# Reading a minibinder's interface with stonustoxin subunit beta

The starting design was a 63-residue, three-helix minibinder that sat with its second and third helices against stonustoxin subunit beta, part of a stonefish venom toxin.

The target sequence: MKKLTLDPNTAHKDLSLSEGNRRANRWTAQPYPDHPERFDFWRQVLCKEGLTGRCYWETEWSGRAFIGVAYRQMCRKGESHDSWLGRNGFSWGLSCKRDGYEVVHNGIKTAITTPPNSNKVGVYLDWSAGKLSFYRVCCGELTLLHTIHSTFTEPLYPGFQLSWVDSTIYLC

The starting binder: MSRRERENERKKARLLELLDQYDRDGELSEDDEDEYDFLAERFSDDRELRERWLRVVRARQAR

The two are predicted to dock like this:
């Protein structure tokens, strides 16, 4: 399993990072300095690691969370879709909430019928094969949710959005 | 009330309308979900809207 760390220079000011930068919590504004790579509207954060090859990682989530990947070049500033994970051509991911999962890329949503009976998602990347797969993880059991097929041309950075107050993610 | 304030009031009313729809139906259409997510982020500091939103979400989670 790939070890990942949240990049505090990218975190929106309303995201509190803790536990060695493996946990993000949607909370009140943090005293983060201005940074060109910091998201300033969408409550999002990227990991430090840019991934190529075959990688697998797991994320615990609560509330309403988006679990995905993005190219480093993705926009960070403003309220447009260009800086919104999953709603542009530079990012892909899985929207997670109690009522369901949706896979999102380029603003196109695919509803997933598998119920979210777990608070843990596994992500598998085969970069050279152009495959990004999402799994529900429950009691050590993986259920494939969806595989996105794409041609990847740059390293992919894991990234997260926390939509609801008190939503969290944890990098396992 | 200024033009910007009037626009904000219309958008808050729209957010409440979407919240009422979610409360009733348990879901929103794909386009309505994106509009909801945007408006919720834009008005995330509005205490009254946040409290109403939390009440609806908690009530539905209890079902």
């Amino acid at each position: 399993m790939k070890k990942l760390t949240l990049d505090p220079n990218t975190a929106h000011k309303d995201l509190s990072l803790s536990e060695g930068n493996r946990r993000a919590n949607r909370w009140t504004a943090q005293p983060y300095p201005d940074h060109p790579e910091r998201f300033d509207f969408w409550r999002q954060v990227l990991c430090k690691e840019g991934l190529t090859g075959r990688c697998y990682w797991e994320t615990e989530w609560s509330g309403r969370a988006f679990i995905g990947v993005a190219y480093r070049q993705m926009c960070r500033k403003g309220e447009s879709h260009d800086s919104w994970l999953g709603r542009n051509g530079f990012s892909w991911g899985l929207s997670c909430k109690r009522d369901g999962y949706e896979v999102v890329h380029n603003g196109i949503k695919t509803a997933i019928t598998t119920p979210p009976n777990s608070n843990k998602v596994g992500v598998y990347l085969d970069w050279s094969a152009g495959k990004l797969s999402f799994y529900r993880v429950c009691c050590g059991e993986l259920t494939l949710l969806h595989t996105i097929h794409s041609t990847f041309t740059e390293p992919l950075y894991p990234g997260f959005q926390l939509s609801w107050v008190d939503s969290t993610i944890y990098l396992c | 009330m200024s033009r910007r304030e009037r626009e904000n009031e219309r958008k808050k009313a729209r957010l409440l309308e979407l919240l009422d729809q979610y409360d009733r139906d348990g879901e929103l259409s794909e386009d309505d979900e994106d509009e909801y997510d945007f408006l919720a982020e834009r008005f995330s500091d509005d205490r009254e809207l946040r409290e109403r939103w939390l009440r609806v979400v908690r009530a539905r989670q209890a079902r």

Every structure and binding outcome I describe came from computation, and none was measured.

Helix 2 presented an acidic face to a basic surface. Binder Glu33 formed salt bridges with target Lys97 and Lys109, Asp34 with target Arg87 and Lys109, Asp37 with target Arg64, and Glu41 with target Arg26 and Arg43. Among these charges, binder Phe38 rested against the target's Phe41, Trp42 and Glu79. On helix 3, Trp53 and Val57 covered target Trp164, while Arg60 and Gln61 reached target Arg98.

Each variant carried replacements in the best binder so far, which I call the parent.

## Arginine 60 to valine

The way I see it, arginine 60 to valine was a predicted gain for binding. The arginine had made a backbone hydrogen bond with target Arg98, whereas the valine kept no lasting contact, so the contacts did not explain the gain. Removing a positive charge near a basic surface may have helped. Val60 was carried forward.

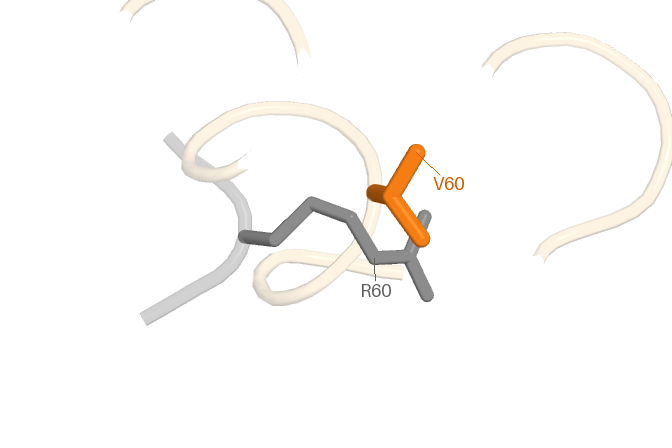
Arginine 60 to valine, with the old side chain gray and the new one orange; target residues are blue in close-ups, though none is near enough to appear here. The close-ups each come from a single predicted structure, whose polar contacts are dashed; the text counts only contacts that most of the models share.

## Glutamate 33 to aspartate and glutamate 41 to aspartate

The complex with aspartate at both positions was predicted to hold together far less tightly than the parent's. Glu33 had paired with target Lys97 and Lys109, and Glu41 with target Arg26 and Arg43. Aspartate keeps the charge but is one carbon shorter, so reach may have mattered in this parent. The variant could not be placed reliably on the target, and it was dropped.

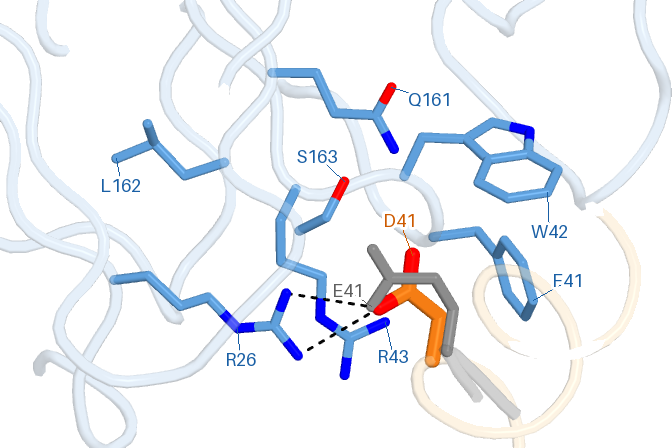
Glutamate 41 to aspartate, near target Arg26, Phe41, Trp42 and Arg43.

## Tyrosine 22 to arginine and glutamine 61 to serine

These replacements sharply weakened predicted binding. Tyr22, on helix 1, had no persistent contact, but arginine there brought a positive charge close to target Lys97. Ser61 gave up the glutamine's hydrogen bond and packing with target Arg98. Repulsion, lost contact or both could have been responsible, and I could not separate them. The parent stayed.

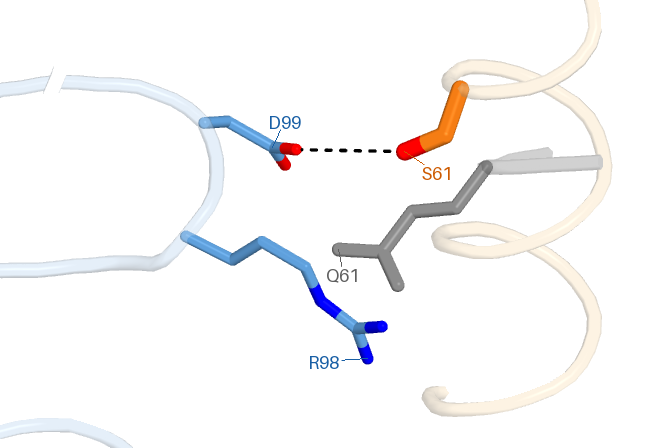
Glutamine 61 to serine, beside target Arg98 and Asp99.

## Aspartate 34 to tyrosine and phenylalanine 38 to tyrosine

When both tyrosines went into the binder, computed affinity fell steeply. Asp34 had bridged target Arg87 and Lys109 while touching Trp84, and Phe38 had nestled against target Phe41, Trp42 and Glu79. No trustworthy pose emerged, so I could only suspect the lost charge or the added bulk. Neither replacement was kept.

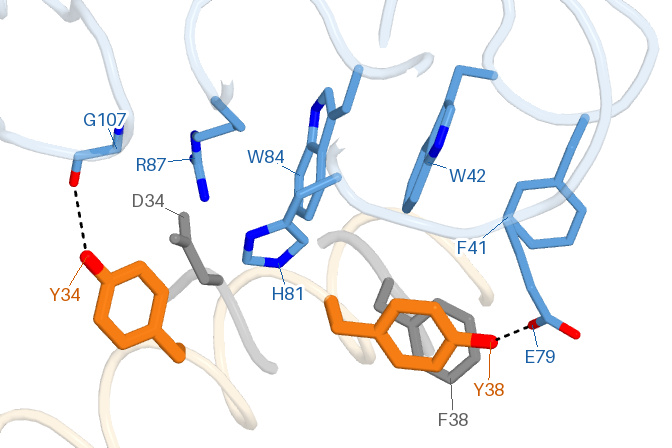
Aspartate 34 to tyrosine and phenylalanine 38 to tyrosine, with target Phe41, Trp42, Glu79, Trp84 and Arg87.

## Glutamate 30 to serine and serine 44 to tryptophan

I'd call this pair a predicted winner for binding the target. Glu30 had leaned on target Lys109, and Ser30 made a backbone hydrogen bond to it. In the loop after helix 2, Trp44 exchanged the serine's hydrogen bond to target Arg43 for packing against target Arg26 and Val165. Binder Leu54 also settled onto that valine. Burying more surface plausibly helped, though the credit belonged to the pair, and both were carried forward.

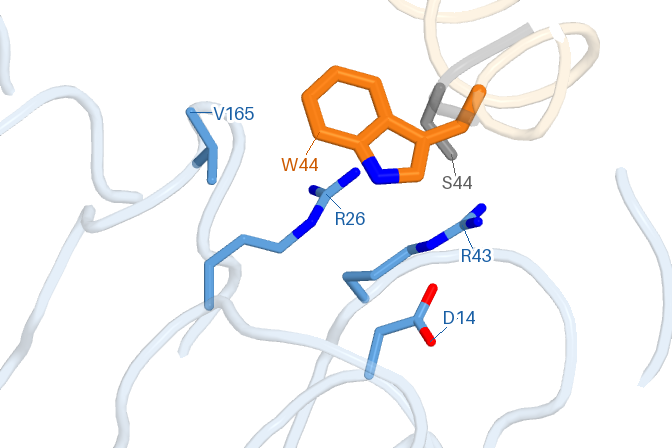
Serine 44 to tryptophan, among target Asp14, Arg26, Arg43 and Val165.

## Glutamate 33 to aspartate and glutamate 41 to aspartate, on the new parent

This time, the double aspartate variant's predicted affinity was maintained. Asp33 kept the salt bridges that Glu33 now made with target Arg64 and Lys97. Asp41 still reached target Arg26 and Arg43, although it lost touch with Trp42. I inferred that Ser30 and Trp44 together had made the interface more forgiving: the same replacements cost very different amounts in different parents. With no gain, the glutamates stayed.

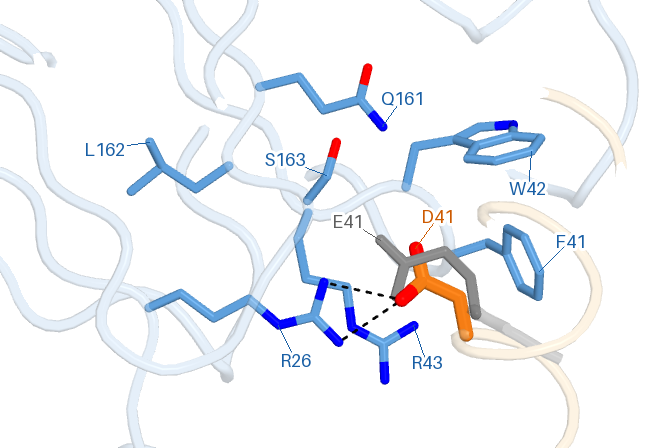
Glutamate 41 to aspartate, facing target Arg26, Phe41, Trp42 and Arg43.

## Tyrosine 36 to leucine and arginine 42 to lysine

To my eye, these replacements were a gain for modelled binding. Neither residue at position 36 held a contact with the target, and Lys42 did what the parent's arginine had done, lying against target Phe41 and pairing with Glu79. Elsewhere, binder Asp31 gained a salt bridge to target Lys109, and binder Glu33 escaped the like charge of target Glu102. The benefit may therefore have come from a subtle reseating of helix 2. Both replacements joined the parent.

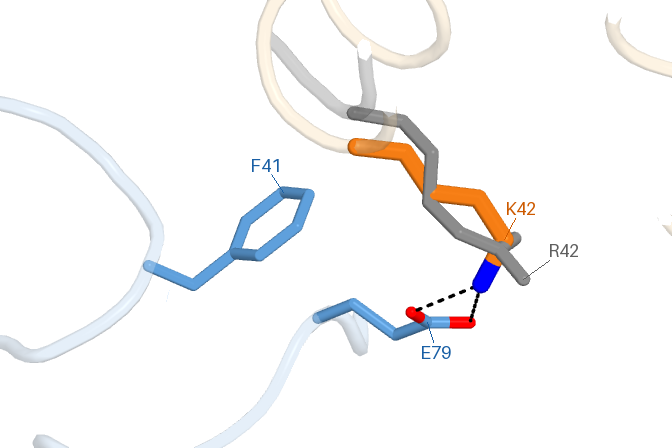
Arginine 42 to lysine, beside target Phe41 and Glu79.

## Glutamate 41 to phenylalanine and tryptophan 44 to serine

This variant's complex was predicted to be about as tight as the parent's. The new phenylalanine surrendered the salt bridges to target Arg26 and Arg43 but packed against target Phe41, Trp42, Arg43 and Ser163. Ser44 only grazed target Arg43, and binder Arg58 picked up contact with target Val165, which the tryptophan had covered. New packing may have offset the losses. The parent was retained.

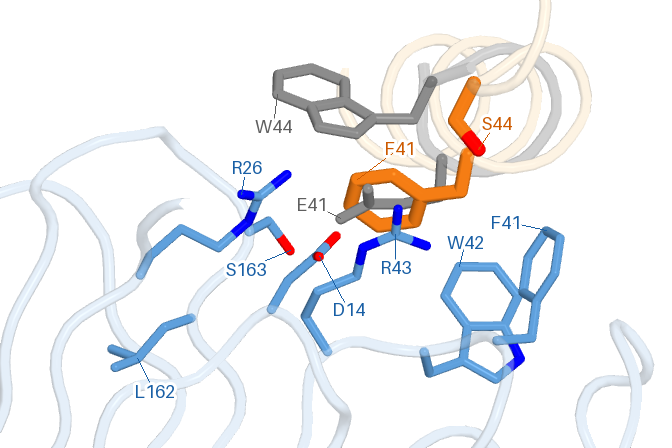
Glutamate 41 to phenylalanine and tryptophan 44 to serine, with target Arg26, Phe41, Trp42, Arg43 and Ser163.

## Leucine 16 to arginine and glutamate 41 to phenylalanine

This pair had no appreciable effect on computed binding and was not kept. Position 16, on helix 1, engaged nothing on the target before or after. Phenylalanine again traded salt bridges for packing, and binder Asp37 gained a hydrogen bond to target Ser163. Charge at binder position 41 appeared dispensable in this parent.

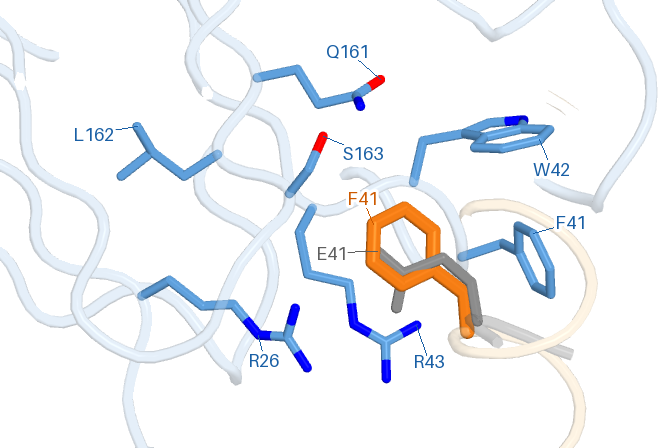
Glutamate 41 to phenylalanine, near target Arg26, Phe41, Trp42, Arg43 and Ser163.

## Tyrosine 22 to leucine

When leucine took the place of Tyr22, predicted affinity held. The tyrosine had only brushed target Trp164, whereas the leucine packed against it, a natural pairing of nonpolar groups. However, binder Asp37 lost its salt bridge to target Arg64, and binder Trp44 left target Val165. The changes may have cancelled, and Tyr22 stayed.

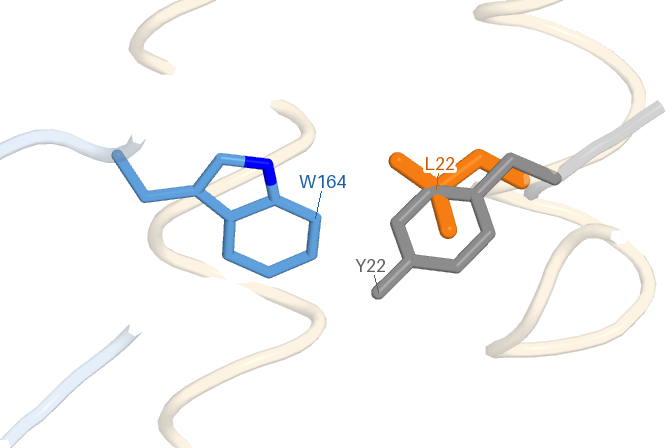
Tyrosine 22 to leucine, next to target Trp164.

## Aspartate 37 to glycine and glutamate 41 to histidine

I'd call this pair a heavy loser for predicted binding. Gly37 lost the salt bridge to target Arg64, and His41 retained only packing against target Arg43. Since position 41 had tolerated losing its charge, I suspected the glycine, which also tends to destabilize helices, but no variant tested it alone. Both replacements were discarded.

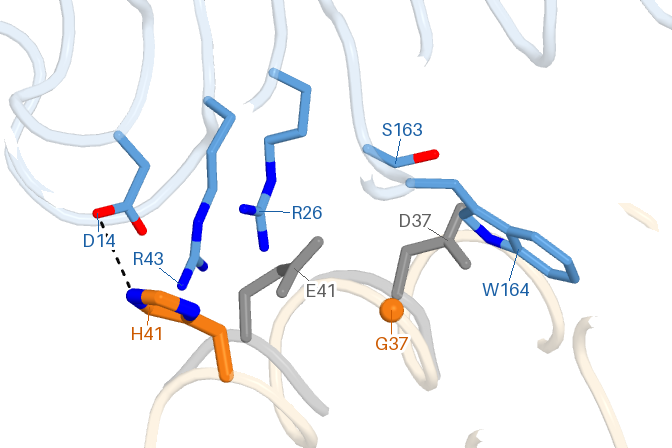
Aspartate 37 to glycine and glutamate 41 to histidine, with the old binder laid onto the new pose near target Arg26, Arg43, Ser163 and Trp164.

## Phenylalanine 38 to serine

The Ser38 variant's predicted affinity for the target decreased. Phenylalanine had spanned target Phe41, Trp42 and Glu79, while serine reached only Trp42. Because this replacement came alone, it gave direct evidence that position 38 mattered, probably because a small polar group could not cover the aromatic patch. Phe38 stayed.

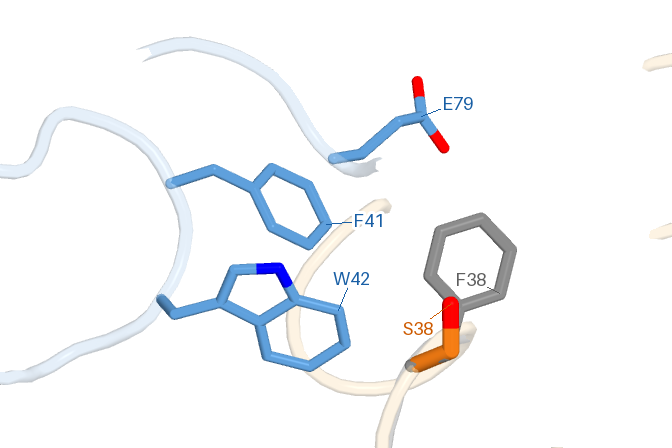
Phenylalanine 38 to serine, facing target Phe41, Trp42 and Glu79.

## Aspartate 31 to proline and tryptophan 53 to valine

The way I see it, these replacements were a non-event for modelled binding. Pro31 dropped the salt bridge to target Lys109, and Val53 still touched target Trp164, as the tryptophan had. That suggested the bridge was optional and a smaller nonpolar side chain could serve at position 53. The parent went on unchanged.

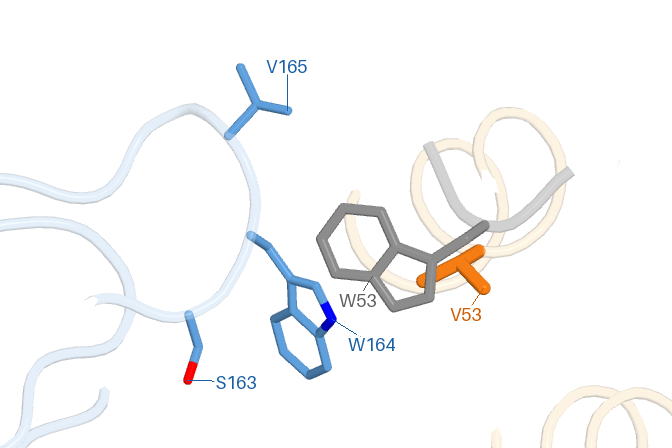
Tryptophan 53 to valine, beside target Ser163, Trp164 and Val165.

## Glutamate 41 to glutamine and glutamine 61 to tyrosine

The complex with this variant was computed to be roughly as tight as the parent's. Gln41 lost the salt bridges but kept its packing and hydrogen-bonded to the backbone of target Arg43. Tyr61 preserved the backbone hydrogen bond with target Arg98 and shifted its packing from target Trp164 to Gly63 and Arg98. It looked like an even exchange, and neither was adopted.

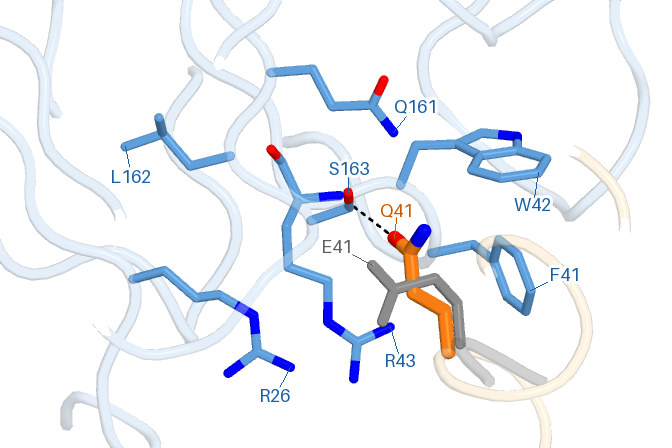
Glutamate 41 to glutamine, among target Arg26, Phe41, Trp42 and Arg43.

## Tyrosine 22 to histidine and lysine 42 to valine

These replacements greatly weakened predicted binding and were dropped. His22 lost the tyrosine's glancing contact with target Trp164. Val42 still lay against target Phe41 but could not pair with Glu79. The missing salt bridge and valine's poor fit to helices were plausible causes, although the histidine could also have contributed.

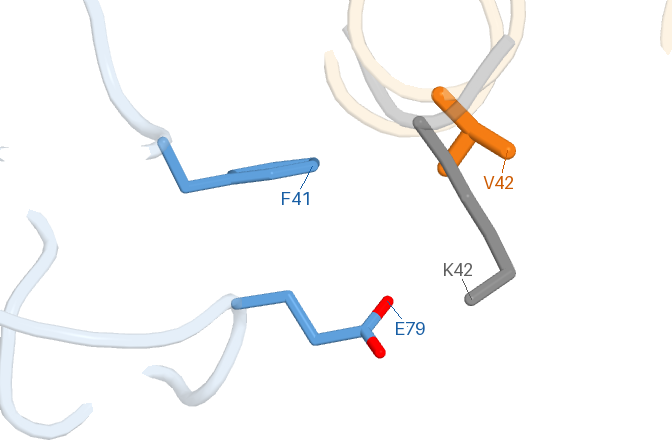
Lysine 42 to valine, near target Phe41 and Glu79.

## Glutamate 33 to methionine and arginine 63 to glutamine

When these went into the binder, expected affinity held steady. Met33 lost the salt bridges to target Arg64 and Lys97 but still packed along Arg64. At the binder's end, Gln63 shed only a faint contact with target Arg98. Packing seemed sufficient at position 33 here, but the parent remained.

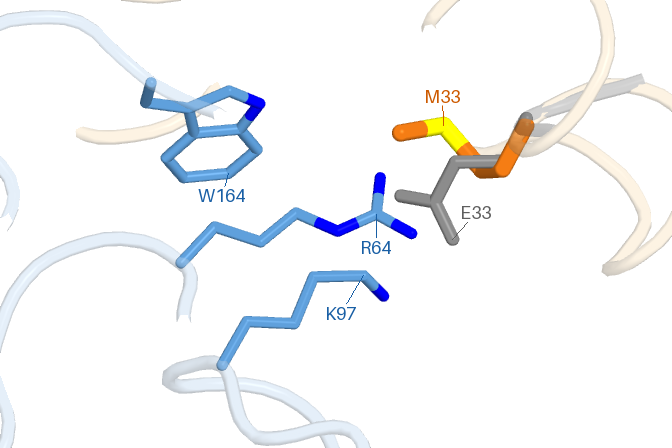
Glutamate 33 to methionine, with target Arg64, Lys97 and Trp164.

## Phenylalanine 38 to histidine and tryptophan 44 to serine

I'd call this pair a predicted loser by a wide margin. His38 still touched target Phe41 and Trp42, left Glu79, and added contact with Gln161 and hydrogen bonding to Arg43. Ser44 lost the tryptophan's hold on target Val165. Because that serine had been tolerated earlier, I suspected the more polar ring at position 38, despite its new partners. Neither replacement was kept.

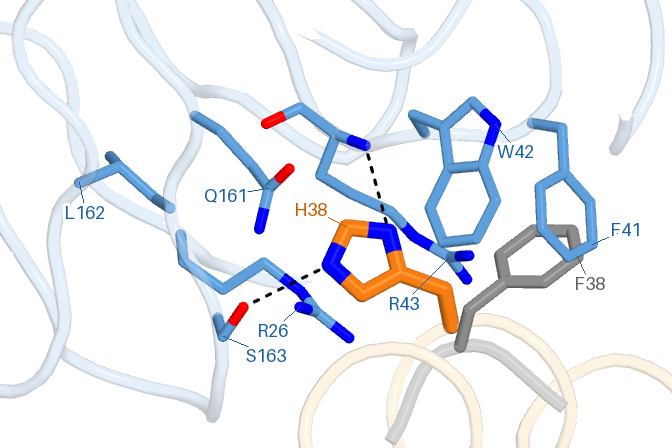
Phenylalanine 38 to histidine, with the old binder laid onto the new pose near target Phe41, Trp42, Arg43 and Gln161.

## Glutamate 41 to asparagine and tryptophan 44 to serine

This variant's modelled affinity was maintained. Asn41 replaced the glutamate's salt bridges with a hydrogen bond to target Arg26, and Ser44 exchanged packing on target Val165 for a hydrogen bond to Arg43. Binder Asp37 also bonded to target Gln161 and Ser163. This polar network may have compensated, but it did not displace the parent.

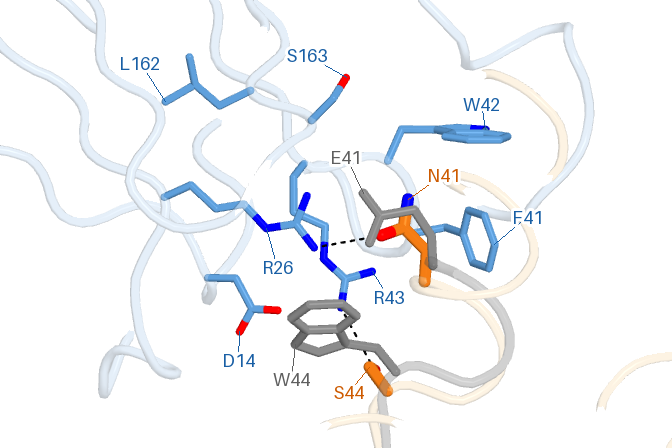
Glutamate 41 to asparagine and tryptophan 44 to serine, with target Arg26, Phe41, Arg43 and Ser163.

## The resulting design

The best design combined arginine 60 to valine, glutamate 30 to serine, serine 44 to tryptophan, tyrosine 36 to leucine and arginine 42 to lysine. It was predicted to bind far better than the start, with a confidently modelled interface.

Its sequence: MSRRERENERKKARLLELLDQYDRDGELSSDDEDELDFLAEKFWDDRELRERWLRVVRAVQAR

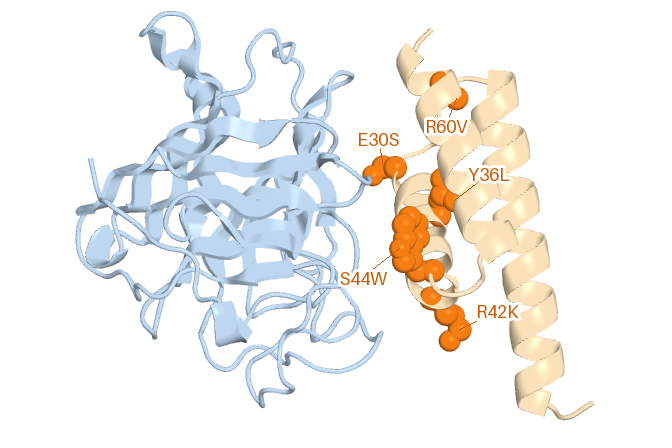
The whole final complex, with the target pale blue, the binder pale orange and the side chains that differ from the start as orange spheres.

## What this target wanted from a binder

The predictions favored an acidic helix 2 with an aromatic anchor. Phe38 covered target Phe41 and Trp42, Asp34 paired with target Arg87 and Lys109, and Asp37 with target Arg64. Lys42 supplied a positive charge opposite target Glu79. On helix 3, they favored nonpolar side chains at positions 53, 54 and 57 over target Trp164 and Val165, and valine over arginine at 60, with glutamine or tyrosine at 61 reaching target Arg98.

Ser30 and Trp44 helped as a pair, as did Leu36 and Lys42, although the tryptophan was sometimes dispensable. Binder positions 33 and 41 accepted shorter or uncharged side chains in the later parents, but shortening both was costly in an earlier one.

The predictions argued most directly against replacing Phe38, since every variant that did so fared worse. With less certainty, because the replacements came in pairs, they also disfavored removing the acids at 34 or 37, putting valine at 42 or serine at 61, and placing arginine or histidine at 22.